An antibody Fv against a Rhodoblastus HPt domain-containing protein

The starting design was an antibody Fv set against a largely helical surface of an HPt domain-containing protein from Rhodoblastus. Every structure and binding effect described here came from computation, not measurement. Residues are numbered sequentially along each chain, rather than by an antibody scheme.

Target sequence: MSLAHDEQNRSAPSCPIDLVHLSRQTMGDRALEHEVLALFERQASHIGGKLTTLETGADHVVRADLAHKLKGSARAVGAFAVAKAAENYEHSARAGLMRAMDSRQLQEALAEALGALRELNG

Starting design: VH: QVQLQQSGAELVKPGASVKISCKASGYIFSFLVFNWVKQRPGKGLEWIGQIIRIFDEINYNGKFKGKATLTADKSSSTAYMQFSSLTSEDSAVYFCARDLLFDGPQLSYWGQGTTLTVSS VL: DIQMTQTTSSLSASLGDRVSISCRASQDLVDMLNWYQQKPDGTVKLLIHYAKTLHSGVPSRFSGSGFGTDYSLTITNLEQEDIATYFCQQSLSYTVTFGAGTKLEIK

Modelled complex:
Amino acid sequence: MSLAHDEQNRSAPSCPIDLVHLSRQTMGDRALEHEVLALFERQASHIGGKLTTLETGADHVVRADLAHKLKGSARAVGAFAVAKAAENYEHSARAGLMRAMDSRQLQEALAEALGALRELNG
Amino acid sequence: QVQLQQSGAELVKPGASVKISCKASGYIFSFLVFNWVKQRPGKGLEWIGQIIRIFDEINYNGKFKGKATLTADKSSSTAYMQFSSLTSEDSAVYFCARDLLFDGPQLSYWGQGTTLTVSS
Amino acid sequence: DIQMTQTTSSLSASLGDRVSISCRASQDLVDMLNWYQQKPDGTVKLLIHYAKTLHSGVPSRFSGSGFGTDYSLTITNLEQEDIATYFCQQSLSYTVTFGAGTKLEIK
Repeated sequence: MSLAHDEQNRSAPSCPIDLVHLSRQTMGDRALEHEVLALFERQASHIGGKLTTLETGADHVVRADLAHKLKGSARAVGAFAVAKAAENYEHSARAGLMRAMDSRQLQEALAEALGALRELNG
Repeated sequence: QVQLQQSGAELVKPGASVKISCKASGYIFSFLVFNWVKQRPGKGLEWIGQIIRIFDEINYNGKFKGKATLTADKSSSTAYMQFSSLTSEDSAVYFCARDLLFDGPQLSYWGQGTTLTVSS
Repeated sequence: DIQMTQTTSSLSASLGDRVSISCRASQDLVDMLNWYQQKPDGTVKLLIHYAKTLHSGVPSRFSGSGFGTDYSLTITNLEQEDIATYFCQQSLSYTVTFGAGTKLEIK
């Protein structure tokens, strides 16, 4: 049995959505869990899509505001990899330092989370 | 279904304080994001602020910072908005509204409104 | 703050008509825009979110369109129950703001 699944081993999460966190926040209410995840899926898909189509430069405040929203929603549902990637993206966008790595990391985290949500619905 | 029931109308004098309540039913309180909105007669809607219960975070419209104080009571599933130093400009209908888990809300459900009249 | 402008403060139309209510933002909202209906008794309901997505339980004769800074709410086949004031609201910025509203009256 591995006891290495505490905080120091969170660098590569095996589940994009922390369902223990979500179950604690919903008090185990399965209908609420499904509603909350559906709302997150819709927002994450919308914001993720918009971030891929936005032009760079003049839109850095808009990008930061979108990333900020995604960060909050991801934290709430337990999508902590998305939350961290969105936080990094937000920080870079507000500083006017839009980097391809920040965008790639956010899109990868989103793809993993949305994929997991589709598997849960399947 | 989620229902938001607000406290009744208030008639108060200038300089007084008032506390308006918004009781939620139908959902677990910790996931609710409570928003407060002001509507003066013949005017549009102004967002006052929100409580994001899951994070214990409160965000204010800067215009209302220092004027309004938002709080919540988990045990009674009730959110509160308190005003201090009331003036006639505070006479309005005040709504609570909520959605789930979103910063920058879609205000999916609204309370019935609470009329506040500040009169000498 | 993002300013939201609804230049038409009121409009009058006949039952069965099609009307459109305009909303303009001071910056690109990236579809982070909602529409609300406030009935004469004061009750407020969400109609449209994400600029174009119809909220649950809202009749399909309501629709949203637009992008960037320019958005519209369209109501087809107007009914008596559509007498209301309609507000747009941006939810992109940290501080949420609303348009001034457009009052719809039916002749």

From the heavy chain, Tyr27, Ile28 and Phe31 lay on a target patch that included Gln25, Thr26 and Leu32. Heavy Ile54 and Phe55 shared target Ala76, heavy Glu57 formed a salt bridge with target Arg75, and heavy Leu100 and Phe102 rested on target Leu39. The light chain covered target His46, Lys50, Val62, Asp65 and Leu66. Backbone groups from both chains hydrogen-bonded to target Lys69. Each step mutated the working design, the best so far, and was compared with it.

The first step was light D31E, which was predicted to bind about the same as the starting design. Asp31 had packed against target His46 and formed a salt bridge with target Lys50. The longer glutamate lost the packing but kept the charge pair, which may have been the more useful contact. The mutation was set aside.

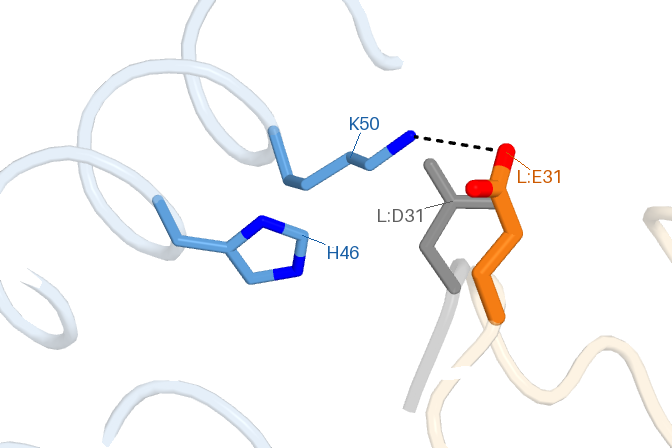
Light D31E beside target His46 and Lys50, with the old side chain gray, the new one orange and target residues blue. Only one of the repeated predictions is pictured each time, with dashes for its possible hydrogen bonds; the text follows the consensus of the predictions, so the two can differ.

Following heavy L101I, the binder was expected to hold the target more tightly. Leu101, in CDR-H3, had only grazed target Val36, Ser73, Ala76 and Val77, whereas isoleucine settled against Gly72 and Ala76. The two side chains are isomers, so the likely explanation was shape: branching nearer the backbone may have suited these small helix residues. Ile101 entered the working design.

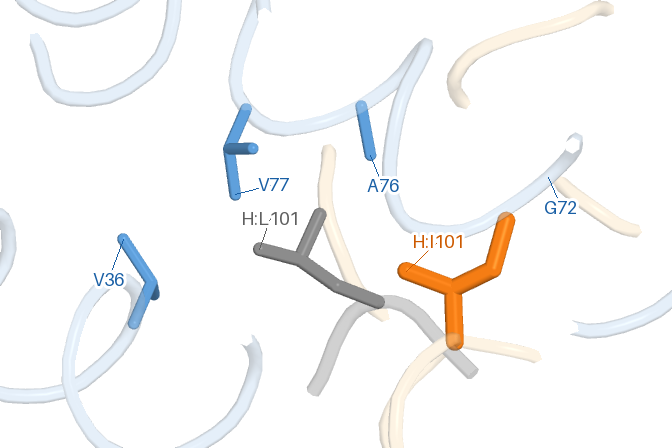
Heavy L101I with target Val36, Gly72, Ala76 and Val77.

The model suggested that heavy F55N hindered recognition of the target. In CDR-H2, the phenylalanine ring had covered target Gly72, Arg75 and Ala76. Glycine and alanine leave a shallow surface on which a ring can lie, and the short, polar asparagine made no lasting contact. Phe55 stayed.

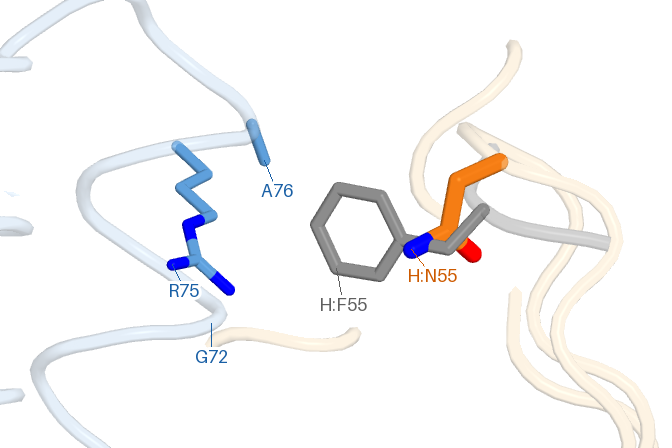
Heavy F55N with target Gly72, Arg75 and Ala76.

For heavy F102I, the predicted result was approximate parity with the working design. Phe102 by now sat among target Val36, Leu39, Phe40, Ser73, Ala76 and Val77, with a backbone hydrogen bond to Gln43. Isoleucine gave up Phe40 and Ala76 but kept the rest and added a backbone bond to Ser73, while light Val30 left target Leu66. This mostly nonpolar pocket apparently did not require a ring. The mutation was not retained.

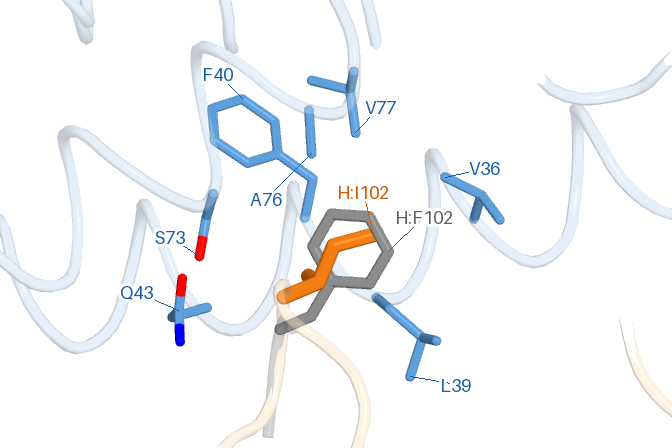
Heavy F102I among target Val36, Leu39, Phe40, Gln43, Ser73, Ala76 and Val77.

Heavy F102Y gave weaker computed binding. Tyrosine held only target Leu39 and Ser73 and lost the bond to Gln43. Its hydroxyl probably fitted poorly among nonpolar neighbours, and new light-chain contacts with target Arg42, His46 and Leu66 did not compensate. It was rejected.

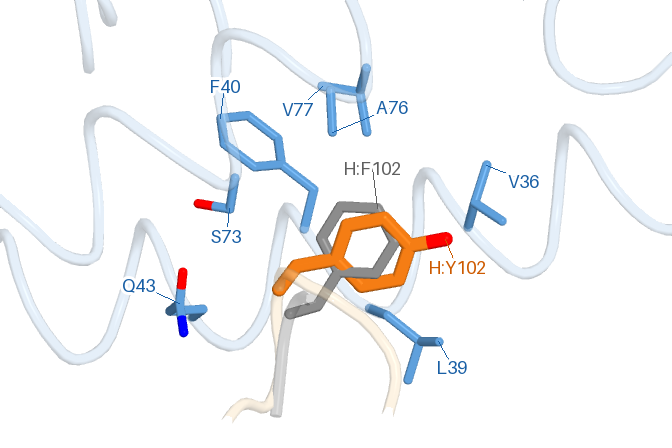
Heavy F102Y with the target pocket around Leu39, Phe40 and Ser73.

Heavy F102H appeared to leave predicted affinity lower. Histidine touched the same pocket residues as isoleucine had, kept the bond to target Gln43 and hydrogen-bonded to the Ser73 backbone. Elsewhere, heavy Tyr27 gained target Leu32 and light Tyr94 lost target His68. The contacts alone did not explain the loss, but burying a polar ring may have cost more than its hydrogen bond returned. Phe102 remained.

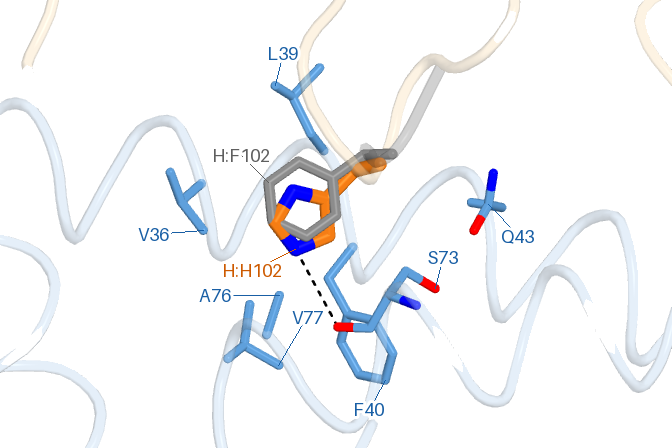
Heavy F102H with target Val36, Leu39, Gln43, Ser73 and Val77.

Relative to the working design, heavy F55Q was predicted to bind worse. Glutamine reached target Gly72 but not Arg75 or Ala76. Heavy Glu57 gained a hydrogen bond to target His68, while heavy Gly104 lost its bond to target Lys69 and light Leu92 left target Asp65. As with asparagine, an amide seemed a poor substitute for the ring's broad nonpolar face, and it was discarded.

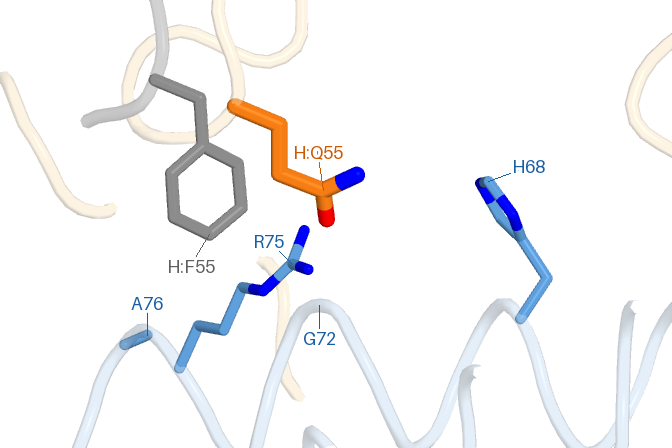
Heavy F55Q with target His68, Gly72, Arg75 and Ala76.

With heavy F55W and heavy L100F together, the binder was predicted to bind far less tightly. Trp55 kept target Gly72 and Arg75 but lost Ala76. Phe100 packed against target Leu32, Glu35 and Leu39, where leucine had been making only a glancing contact with Leu39. The bond from heavy Gly104 to target Lys69 also disappeared. The added bulk may have shifted the loops, although neither mutation could be blamed individually. Both were dropped.

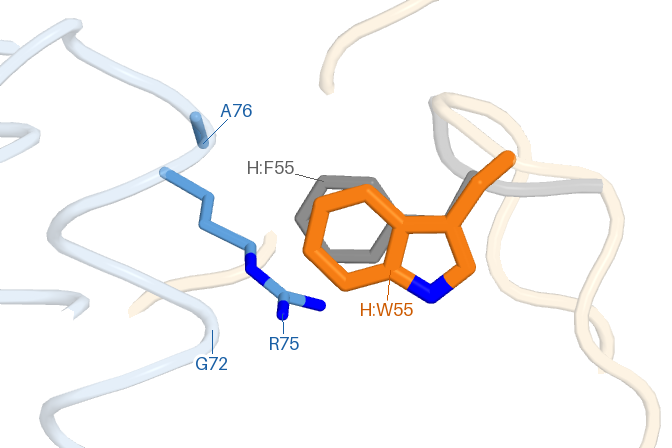
Heavy F55W with target Gly72, Arg75 and Ala76.

The model indicated that light S91N with light L92V impaired recognition. In CDR-L3, Asn91 preserved the backbone bond to target Lys69 and added another hydrogen bond to it. The shorter Val92 touched only target Asp65, whereas leucine had also reached Val62 and Leu66. Lost nonpolar packing plausibly outweighed the new bond, but the mutations were not tested apart. Neither was kept.

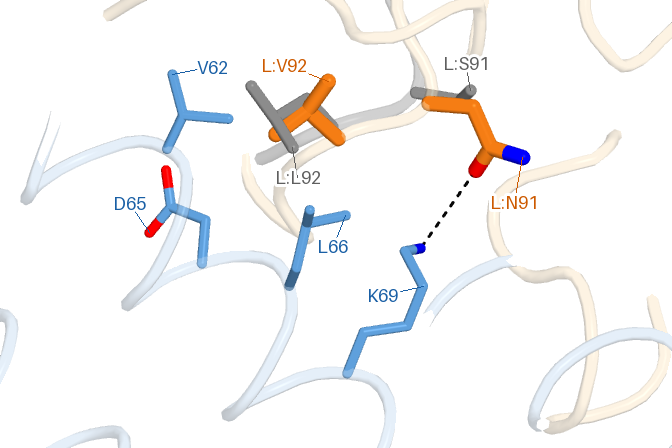
Light S91N and L92V with target Val62, Asp65, Leu66 and Lys69.

For light Q27R with light D31E, the computed result was a gain over the working design. Gln27, in CDR-L1, had scarcely reached target Val62. Arginine laid its long side chain against Val61 and Val62 and formed a salt bridge with Asp65. Position 31 meanwhile lost its salt bridge to target Lys50. Since D31E alone had been neutral on the starting design, the arginine was the likelier source of the gain. Both mutations were carried forward.

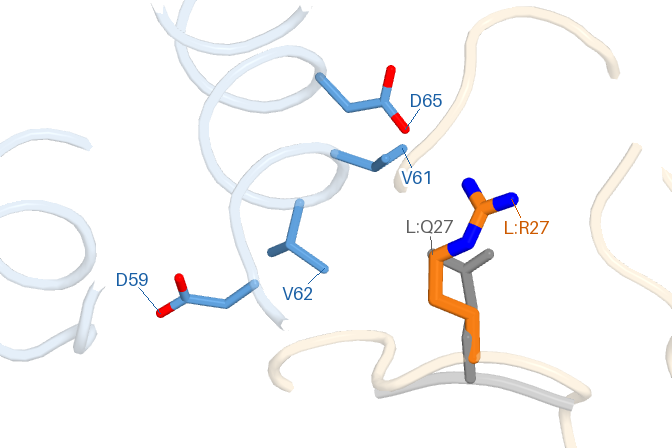
Light Q27R with target Asp59, Val61, Val62 and Asp65.

Light S93N left computed binding essentially unaltered. Serine had only brushed target Asp65, and asparagine packed against it without forming a hydrogen bond. Simply touching a charged residue seemed to offer little, so Ser93 stayed.

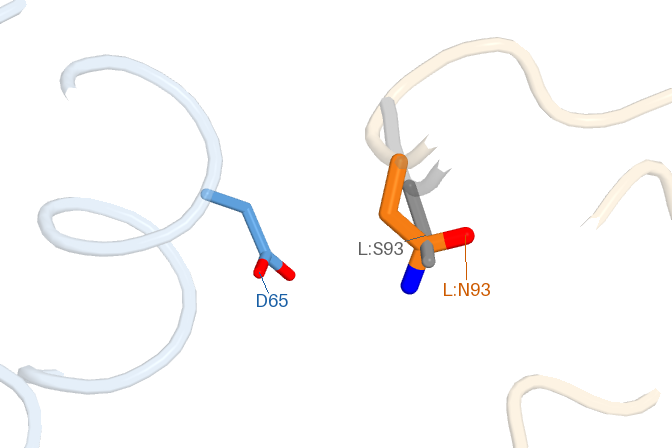
Light S93N beside target Asp65.

Heavy I54S with heavy F102Y appeared to leave predicted affinity far lower. Ser54 traded packing on target Gln25 and Ala76 for a hydrogen bond to Gln25, and Tyr102 lost the pocket contacts, touching only Gly72. Heavy Ile101 and Gly104 also lost their holds, although new contacts appeared, including a salt bridge from heavy Arg98 to target Glu35. Tyrosine had already been unfavorable alone, and removing a second nonpolar contact may have compounded the problem. The pair was rejected.

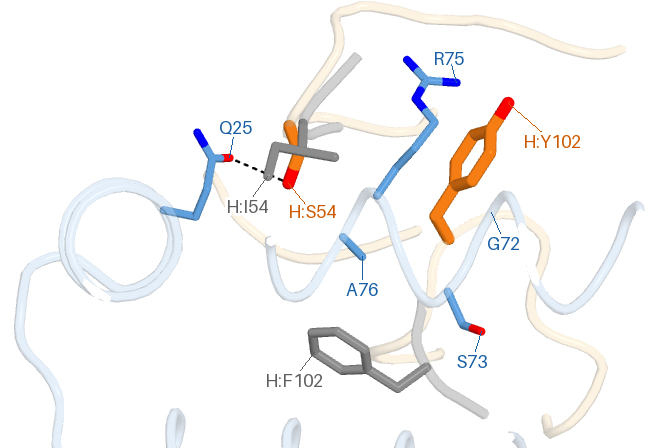
Heavy I54S and F102Y with target Gln25, Gly72, Ser73, Arg75 and Ala76, the old binder laid onto the new pose.

Compared with the working design, light M32Y was predicted to bind better. Methionine had by then been packing only against target Lys69. Tyrosine kept that contact, reached Leu66 and hydrogen-bonded to His46, as light Tyr50 now did too. This site seemed to suit a ring with a polar tip, because it offered both a packing surface and a hydrogen-bond partner. Tyr32 joined the working design.

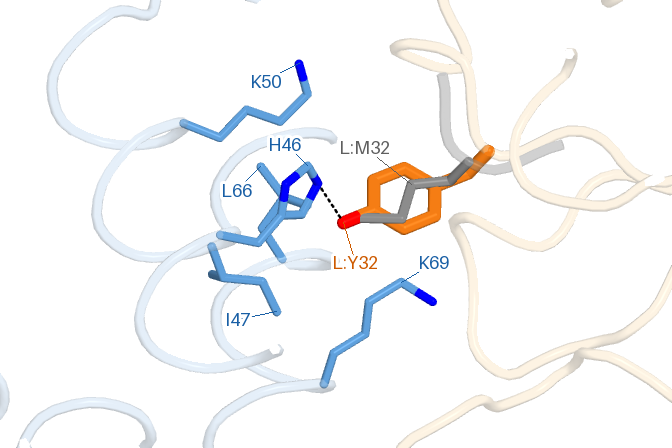
Light M32Y with target His46, Ile47, Lys50, Leu66 and Lys69.

After heavy S30T and heavy I54V, the binder was expected to bind about as tightly as before. Thr30 packed against target Gln25 in place of serine's hydrogen bond to that residue's backbone. Val54 preserved isoleucine's contacts with target Gln25 and Ala76. These conservative changes seemed tolerated as a pair, but were not adopted.

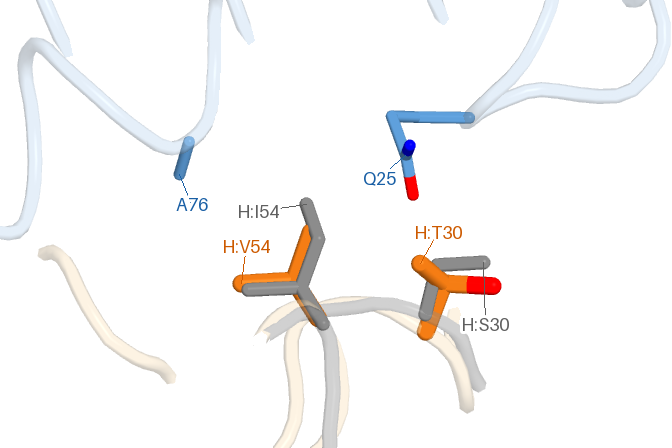
Heavy S30T and I54V with target Gln25 and Ala76.

The model suggested that heavy I28L had little effect on recognition. Both isomers packed against target Leu32, so the position of the branch apparently mattered little at this CDR-H1 site. Ile28 was retained.

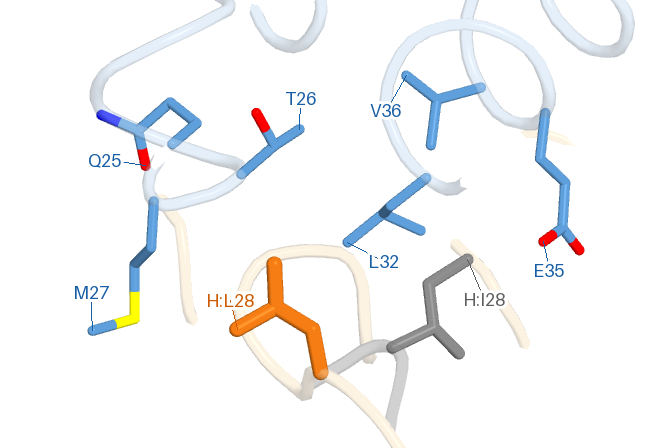
Heavy I28L near target Gln25, Thr26, Met27, Leu32, Glu35 and Val36.

The best design overall carried heavy L101I and light Q27R, D31E and M32Y. It was predicted to bind far better than the starting design, and its interface was modelled with confidence.

Final design: VH: QVQLQQSGAELVKPGASVKISCKASGYIFSFLVFNWVKQRPGKGLEWIGQIIRIFDEINYNGKFKGKATLTADKSSSTAYMQFSSLTSEDSAVYFCARDLIFDGPQLSYWGQGTTLTVSS VL: DIQMTQTTSSLSASLGDRVSISCRASRDLVEYLNWYQQKPDGTVKLLIHYAKTLHSGVPSRFSGSGFGTDYSLTITNLEQEDIATYFCQQSLSYTVTFGAGTKLEIK

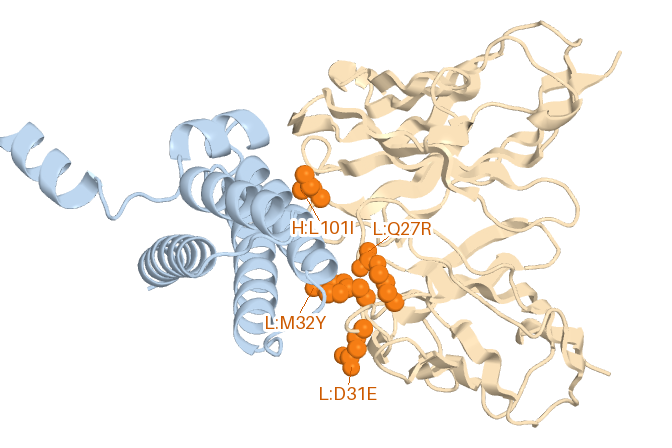
The final complex, with the target pale blue, the binder pale orange and side chains that differ from the start as orange spheres.

Taken together, the predictions favored nonpolar heavy-chain side chains on the target surface around Val36, Leu39, Gly72 and Ala76. That meant isoleucine at 101, phenylalanine or isoleucine at 102, and phenylalanine at 55, with isoleucine or probably valine at 54. On the light chain, they favored arginine at 27 to pair with target Asp65, tyrosine at 32 to span target His46, Leu66 and Lys69, and probably leucine at 92 to reach target Val62 and Leu66. Backbone bonds from heavy Gly104 and light Ser91 to target Lys69, and the salt bridge from heavy Glu57 to target Arg75, remained in the final model and looked worth preserving. The predictions argued against amides at heavy 55, polar rings at heavy 102, and enlarging heavy 55 and 100 together. New hydrogen bonds tended to help when packing grew with them, and offered no predicted gain when they came at its expense.